User: My target is a DUF4258 domain-containing protein from Microbacteriaceae, possibly just one domain of it. How does my starting antibody Fv sit on it?

Target: MEIRPSARKHGISDADIRHAIRHPRVYREVERDGDPQILIIGPAHDGRFLEIVIVPADGPTRVIHADNLRPKWYDLI

Starting design: VH: DVKLVESGGGLVKLGGSLKLSCAASGFTLSRYLMSWVRQTPEKRLELVAVIGPVGDSIYYPDTVKGRFTISRDNAQNTLYLQMSSLKSEDTALYYCARANSATSNPAAYWGQGTTLTVSS VL: DVVMTQTPLSLPVSLGDQASISCRSSQSWLSRLTDIGVHWYLQKPGQSPKLLIYKVSNRESGVPDRFSGSGSGTDFTLKISRVEAEDLGVYFCSQSRLFLMTFGGGTKLEIK

In silico complex, binder last:
């Protein structure tokens, strides 16, 4: 799984991104700008929940977004 | 067409080991969340293992954790379940299932299953 | 873990009857999302489970419109407006809210 520069722009470490992907609580297809993507919600090493987007939705190979979980997603955990 | 064919079931003694296979066709297995779900003799359905599309996301319920290992061979488009330290509670019909992300359903497509019987 | 409790365990009907099956979740689906991960399956005798309804109320492709799903919070319902012989079998609800999938105990729909 390749971590793209866009996934690092919010200061989430590669180690925390990989940890969250390894321990998913949510794994869902979402649509962004007309393109299907996969949303992953999982913990960083310190237990904070992260929102992570991987692409393509059909056979994902790249992480394009990672940030602290936004309040709009709190119902999913 | 999505097709899943499980094999490798049989009769095994308590404490024994067995490896199940699921041959996938009509799709690239490594692109999808895949799971093993078992149906007990009482007809209850129980998740046994889940593997994410890139092999980094693996989950087991506590009932099998440490005894079962989910894996896949992308070149052969095949999913596996290695089972060890088998208990009588593991007697079940084991299904391979594929997710459909568009419907948020981790078990949208099912195979026909393969039977494991654990004898004393 | 989220427990899904189905009632009734057995539902005897005559053909043409309306049937209603309930599923109760041990945790509430209090979501600002429209995407509640409660699903329904039918397992006909000798067959694997087949998806009927996904995300509470959406019919899978090829499922007749006599099947409908509803619910929110902790309470979910599958209704069959006019039971046909092909509808007989065991119905399971499931949830997938937390990546982990759990299933209800099943409801056997059978002829009186």
């Amino acid at each position: 799984m390749e971590i793209r520069p866009s996934a690092r722009k919010h200061g989430i470490s590669d180690a925390d991104i990989r940890h969250a992907i390894r321990h998913p609580r949510v794994y869902r297809e979402v649509e962004r700008d007309g393109d299907p993507q996969i949303l992953i919600i999982g913990p960083a090493h310190d237990g904070r929940f992260l929102e992570i987007v991987i692409v393509p939705a059909d056979g994902p190979t790249r992480v394009i977004h990672a940030d602290n979980l936004r309040p709009k997603w709190y119902d999913l955990i | 067409d999505v097709k899943l064919v499980e094999s490798g079931g049989g009769l095994v003694k308590l404490g024994g080991s067995l490896k199940l296979s699921c041959a996938a066709s009509g799709f690239t297995l490594s692109r999808y969340l895949m799971s093993w779900v078992r149906q007990t003799p009482e007809k209850r359905l129980e998740l046994v293992a889940v593997i994410g599309p890139v092999g980094d996301s693996i989950y087991y319920p506590d009932t099998v954790k440490g005894r079962f290992t989910i894996s896949r061979d992308n070149a052969q488009n095949t999913l596996y379940l290695q089972m060890s330290s088998l208990k009588s509670e593991d007697t079940a019909l084991y299904y391979c299932a594929r997710a459909n992300s568009a419907t948020s359903n981790p078990a949208a497509y099912w195979g026909q299953g393969t039977t494991l019987t654990v004898s004393s | 873990d989220v427990v899904m409790t189905q009632t009734p365990l057995s539902l005897p009907v005559s053909l043409g009857d309306q049937a209603s099956i309930s599923c109760r979740s041990s945790q509430s689906w209090l979501s600002r999302l429209t995407d509640i991960g409660v699903h329904w399956y039918l397992q006909k005798p000798g067959q694997s489970p087949k998806l009927l309804i996904y995300k509470v109320s959406n019919r899978e492709s090829g499922v007749p419109d006599r099947f409908s799903g509803s619910g929110s919070g902790t309470d979910f319902t599958l209704k069959i407006s006019r039971v046909e012989a092909e509808d007989l079998g065991v119905y399971f609800c499931s949830q997938s809210r937390l990546f982990l999938m759990t299933f209800g105990g099943g409801t056997k729909l059978e002829i009186k």

Advisor: It has no reliably predicted position. Every structure here is computed, and each effect rests on a model's assessment of the interface, not on measurement. H: and L: mark the binder's heavy and light chains, each numbered sequentially; target residues have no prefix.

User: Briefly, what does L:F99->V do to binding?

Advisor: It improves predicted binding. The Fv now takes a defined pose, with L:V99 in CDR-L3 lying against P24, R25 and V26 and forming a main-chain hydrogen bond with R25. The smaller side chain probably lets the loop approach this strand. This becomes the working design.

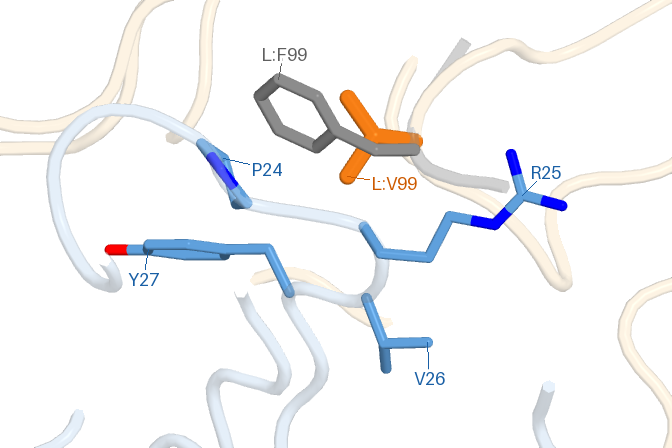
L:F99->V beside P24, R25, V26 and Y27, with the old side chain gray, the new one orange and target residues blue. In every panel, a dashed line is a polar contact in that particular model; some don't hold up in repeat predictions, and the text doesn't count them.

User: True or false: H:P53->W + H:S101->Y + H:T103->D binds less tightly than the working design.

Advisor: True, it is predicted to bind less tightly. H:P53 in CDR-H2 rests on Y27 and P60, while in CDR-H3, H:S101 grazes E29 and H:T103 has no stable contact. The variant has no dependable pose, perhaps through crowding, so it is dropped.

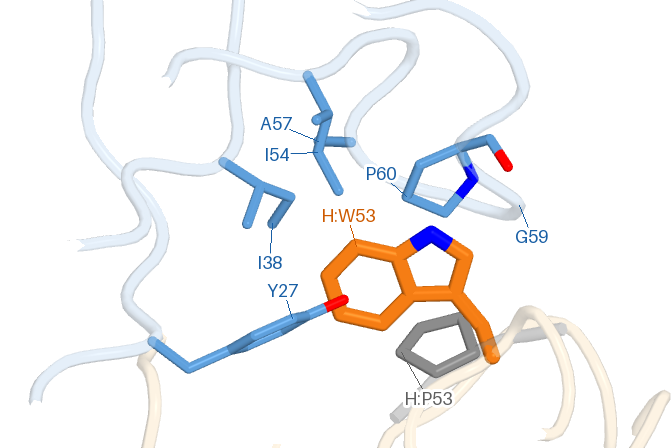
H:P53->W near Y27, I38, I54 and P60, with the variant laid onto the earlier pose.

User: What would you expect from H:R31->N + L:L30->F?

Advisor: Expect much weaker binding. H:R31 in CDR-H1 forms a salt bridge with D58, and L:L30 in CDR-L1 touches D75. After the mutations, the model cannot place the Fv reliably. Losing the charge pair may contribute, but neither change is isolated.

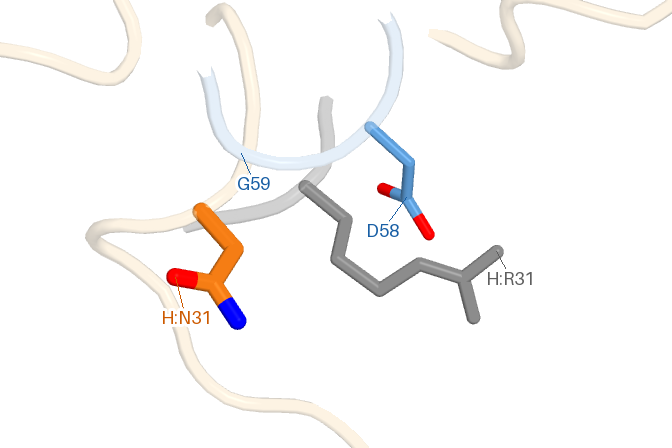
H:R31->N near D58 and G59.

User: And H:N105->R?

Advisor: It improves predicted binding and is kept. Neither side chain at this CDR-H3 position holds a lasting contact, although L:V99 now reaches Y27. The contacts offer no direct explanation.

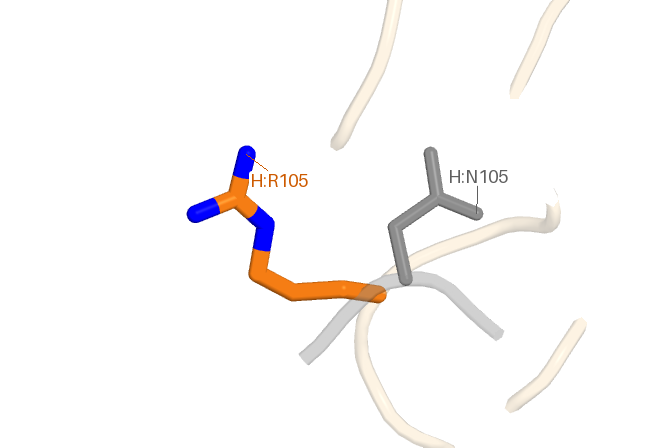
H:N105->R, with no target residue close enough to draw.

User: True or false: H:S57->T + H:I58->V weakens binding.

Advisor: True, and by a large predicted margin. In CDR-H2, H:T57 keeps serine's hydrogen bond to the I21 backbone and its contact with P24, but loses Y27. H:V58 only brushes R22, where isoleucine makes a main-chain hydrogen bond. H:R31 picks up G59, yet the loop's hold seems looser.

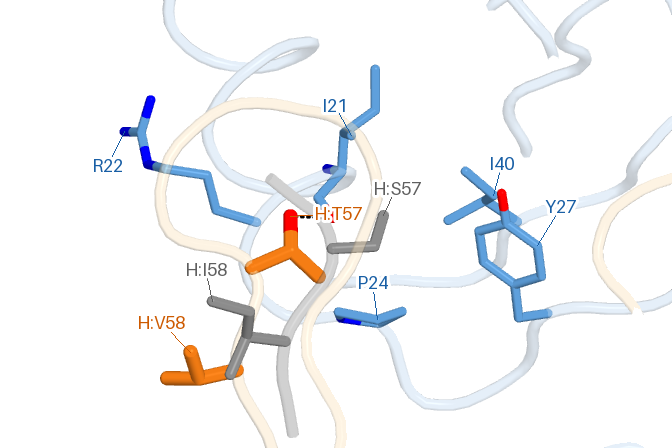
H:S57->T + H:I58->V near I21, R22, P24 and Y27.

User: What should I expect from H:I58->Q + L:T34->L?

Advisor: Expect weaker binding, likely. H:Q58 preserves the main-chain bond to R22, and L:L34 in CDR-L1 adds R28 and W73 to threonine's contact with L76. These contacts don't explain the decline, and the pair is set aside.

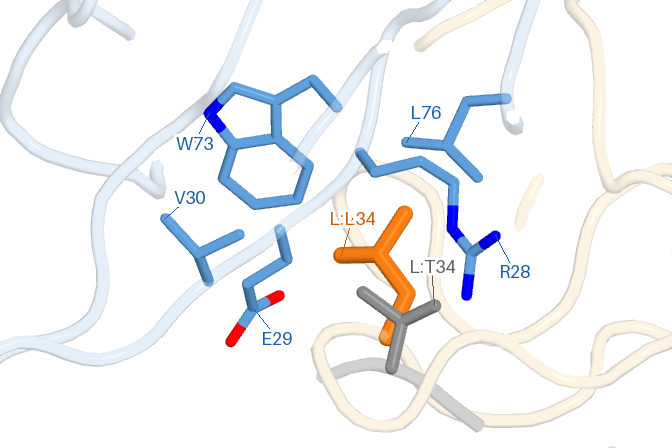
L:T34->L near R28, V30, W73 and L76.

User: Briefly, H:S57->T + H:I58->F + L:R97->S?

Advisor: It greatly impairs predicted binding. The CDR-H2 hydrogen bonds to I21 and R22 disappear. In CDR-L3, L:R97 bonds to the backbone of D75 and L76, whereas serine merely skims V26 and R28. L:V99 also loses Y27. Several anchors go together, so no single mutation can be blamed.

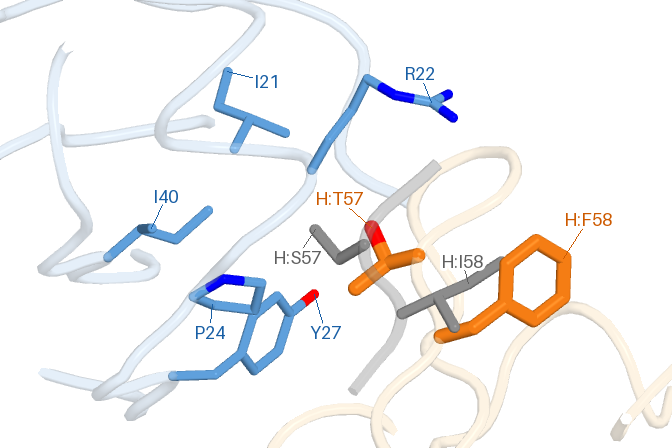
H:S57->T + H:I58->F near I21, R22, P24 and Y27.

User: True or false: H:S57->T + L:R32->H binds less tightly.

Advisor: True, according to the prediction. H:T57 retains serine's contacts this time, and histidine in CDR-L1 gives up only a faint touch on D75. The cause is unclear, though every variant with H:T57 so far has fared worse.

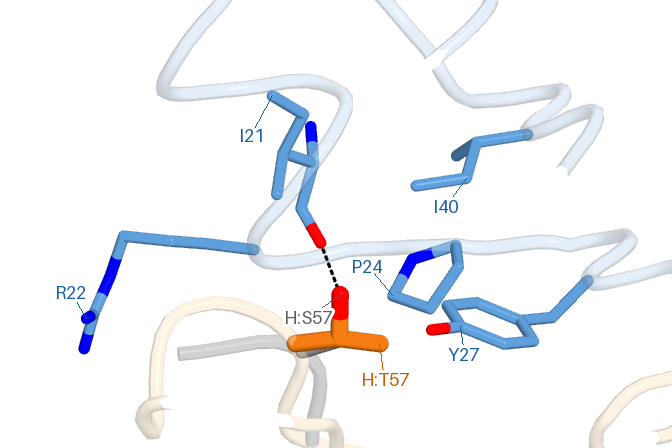
H:S57->T near I21, P24 and Y27.

User: What would you expect with L:S96->D + L:R97->K?

Advisor: Expect stronger binding, probably. L:D96 just reaches R28, where serine has no regular partner, and their opposite charges may help. L:K97 still lies on L76 and bonds to the D75 backbone, losing the bond to L76. Elsewhere, H:V54 meets P60 and H:T103 hydrogen-bonds to E29. Both mutations join the working design.

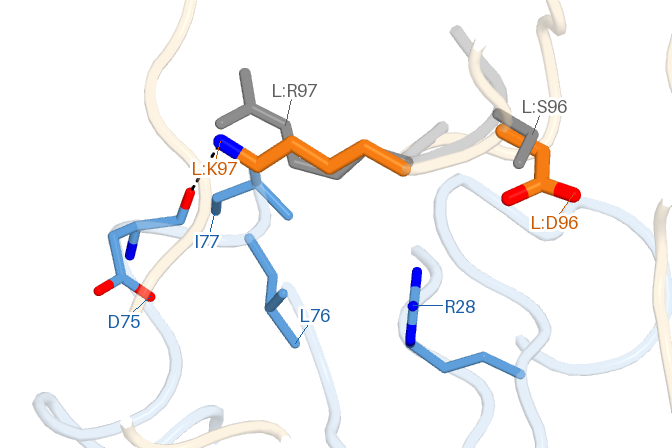
L:S96->D + L:R97->K near R28, D75 and L76.

User: How about H:T103->W + L:D35->E?

Advisor: It sharply impairs predicted binding. H:T103 bonds to E29 and sits against A57 and D58; tryptophan lies on P24 and Y27 instead. L:E35 in CDR-L1 keeps the backbone bond to R28, and L:K55 gains a salt bridge with E29, but H:V54 leaves P60. The bulky ring may force a poorer fit.

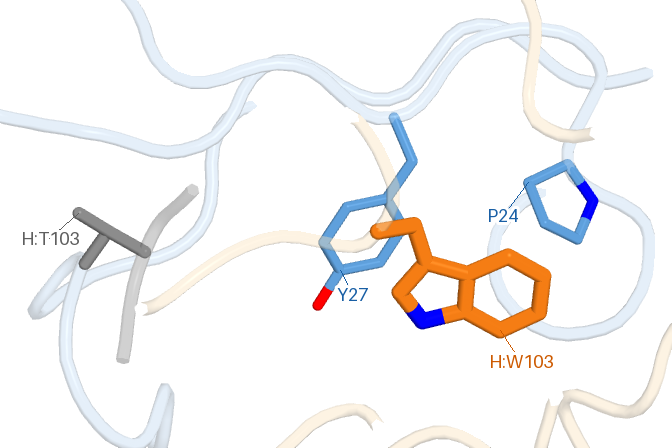
H:T103->W near P24 and Y27, with the old binder laid onto the new pose.

User: True or false: H:S57->V weakens binding.

Advisor: True, the model has it binding less tightly. Valine keeps Y27 but loses P24 and, having no hydroxyl, the bond to I21. H:V54 also loses P60. Given the threonine variants, the site may favor a side chain that is both polar and unbranched.

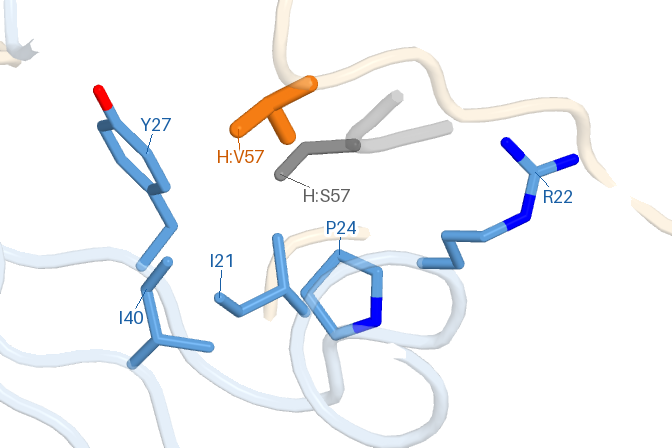
H:S57->V near I21, P24 and Y27.

User: What would you expect from H:R105->H?

Advisor: Expect roughly unchanged binding. Arginine now grazes Y27 and histidine has no consistent contact, so little seems at stake. H:R105 stays.

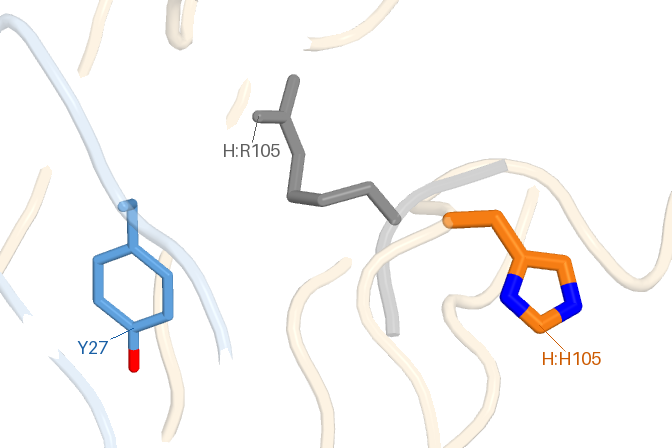
H:R105->H near Y27.

User: Briefly, L:L33->I + L:L98->D?

Advisor: It badly impairs predicted binding. Position L:33 in CDR-L1 trades W73 for L76. L:D98 in CDR-L3 adds a salt bridge to leucine's contact with R25, and L:D35 gains one with R28. However, the links from H:R31 to D58, H:S57 to P24 and L:K97 to D75 all break. The new charge pairs apparently cannot offset those losses.

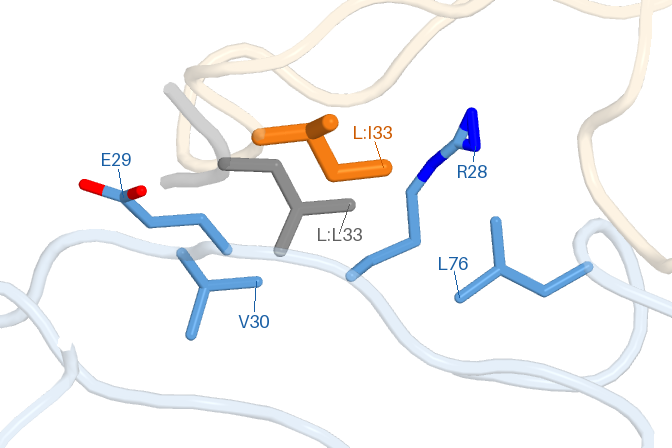
L:L33->I near R28, V30 and L76, with the old binder laid onto the new pose.

User: True or false: H:G52->F + L:T34->L binds less tightly.

Advisor: False; it is predicted to bind more tightly. Neither old residue has a persistent contact in the working design. H:F52 in CDR-H2 now rests on Y27, and L:L34 nestles among R28, V30, W73 and L76. H:V54 gains Y27 and I54, while H:L33 loses Y27 and L:L98 loses R25. Covering more hydrophobic surface plausibly helps, though L:L34 also appeared in a weaker pair. Both are kept.

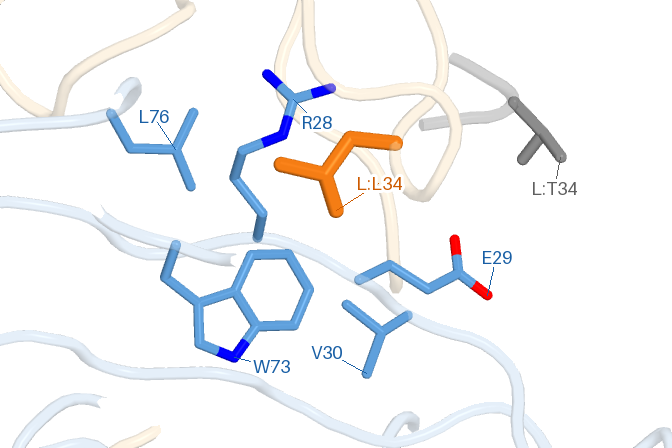
L:T34->L near R28, V30, W73 and L76, with the old binder laid onto the new pose.

User: What should I expect from H:G55->D + L:S31->N + L:L33->Y?

Advisor: Stronger binding is the prediction. H:D55 in CDR-H2 reaches M1, where glycine has no partner. In CDR-L1, serine scarcely meets W73, but L:N31 lies against it and hydrogen-bonds to D75 and the K72 backbone. L:Y33 keeps leucine's contacts with K72 and W73. H:F52 gains P24 and L:L98 gains L76, while L:D96 loses its hydrogen bond and salt bridge to R28. The amide seems suited to this helix's polar groups, but the credit is shared, and all three carry forward.

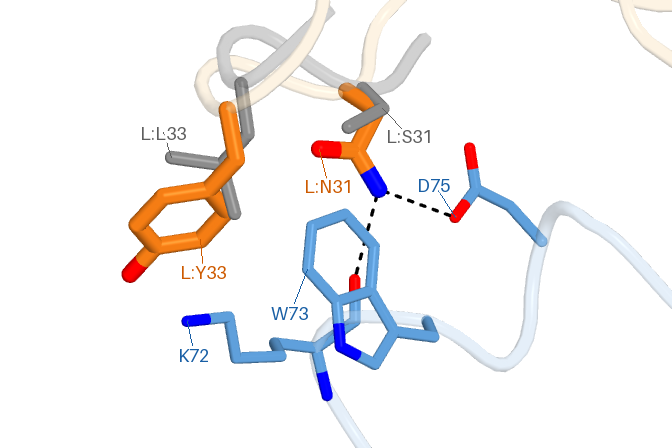
L:S31->N + L:L33->Y near K72, W73 and D75.

User: And H:S57->Y?

Advisor: It strongly impairs predicted binding. Tyrosine leans on R22 and P24 in place of serine's bond to I21, while H:F52 loses P24 and L:V99 loses Y27. The ring is probably too large for this spot.

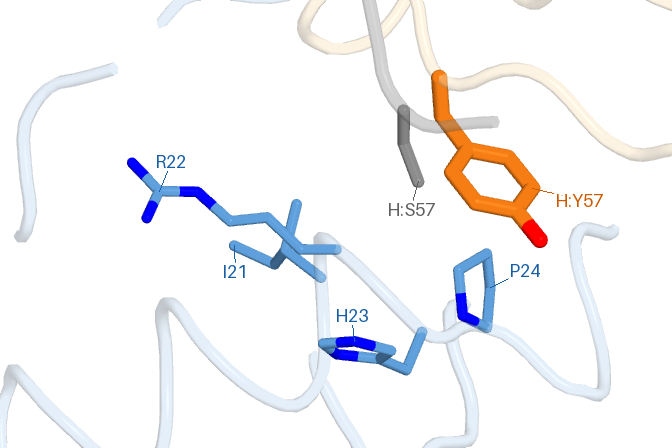
H:S57->Y near I21, R22, H23 and P24.

User: True or false: L:K97->R weakens binding.

Advisor: False; predicted binding is roughly equal. Lysine now contacts only L76. Arginine keeps that and adds a salt bridge and a hydrogen bond with D75, to no net benefit. Either long, basic residue seems acceptable, and lysine stays.

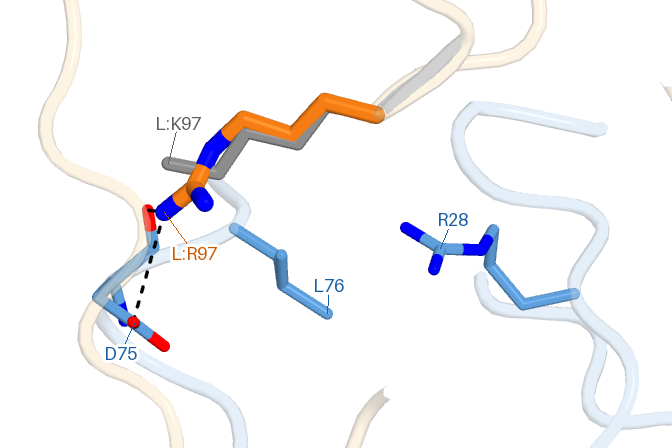
L:K97->R near R28, D75 and L76.

User: What would you expect from H:P53->A + L:V99->I?

Advisor: Expect far weaker binding. H:A53 touches P60 instead of proline's partner Y27. L:I99 keeps P24, R25 and the main-chain bond but loses V26 and Y27. H:F52 also leaves P24, although H:R105 gains contact with Y27. Either mutation could be disturbing the fit around Y27.

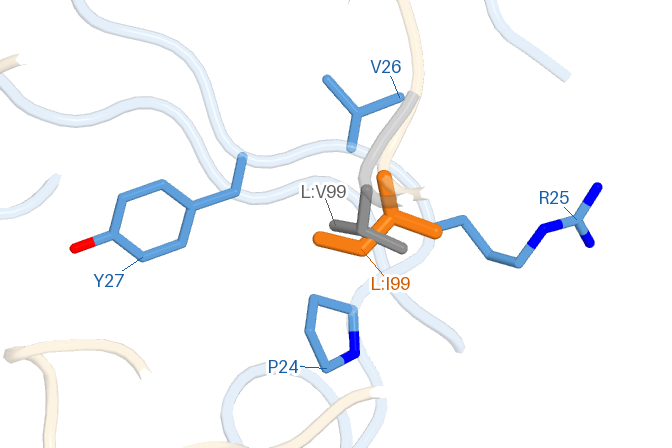
L:V99->I near P24, R25, V26 and Y27.

User: Which design comes out best overall?

Advisor: The one carrying H:G52->F + H:G55->D + H:N105->R + L:S31->N + L:L33->Y + L:T34->L + L:S96->D + L:R97->K + L:F99->V. Its predicted binding is far better than the start's, and its interface is modelled with confidence.

Final design: VH: DVKLVESGGGLVKLGGSLKLSCAASGFTLSRYLMSWVRQTPEKRLELVAVIFPVDDSIYYPDTVKGRFTISRDNAQNTLYLQMSSLKSEDTALYYCARANSATSRPAAYWGQGTTLTVSS VL: DVVMTQTPLSLPVSLGDQASISCRSSQSWLNRYLDIGVHWYLQKPGQSPKLLIYKVSNRESGVPDRFSGSGSGTDFTLKISRVEAEDLGVYFCSQDKLVLMTFGGGTKLEIK

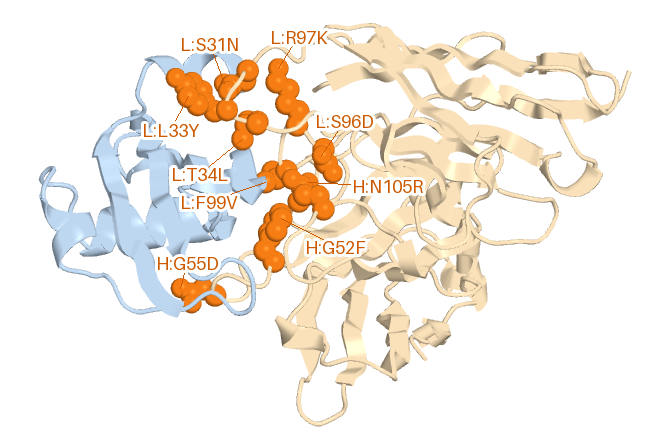
The whole final complex, with the target pale blue, the binder pale orange and side chains that differ from the start as orange spheres.

User: So what does this target want from a binder?

Advisor: The predictions favor hydrophobic cover from P24 to Y27. That means a compact valine at L:99, whose backbone pairs with R25, and H:F52, H:P53 and H:V54 around Y27, with H:V54 extending to I38, I40, I54 and P60. A second patch, around W73 and L76, takes L:Y33, L:L34, L:L98 and a long, basic residue at L:97.

Around these patches, they favor well-placed polar groups: a small serine at H:57 for the I21 backbone, L:N31 for K72 and D75, H:R31 for D58, and H:T103 and L:K55 for E29. L:D35 bonds to R28, and H:R105 ends up bonding to the Y27 backbone, though histidine did about as well earlier.

They argue against branched or bulky residues at H:57 and a return to phenylalanine at L:99. Replacing H:R31, H:P53, H:I58 or H:T103 also looks risky, although those were only changed in combinations. Extra salt bridges are no guarantee of better predicted binding, especially when existing contacts are lost to make them.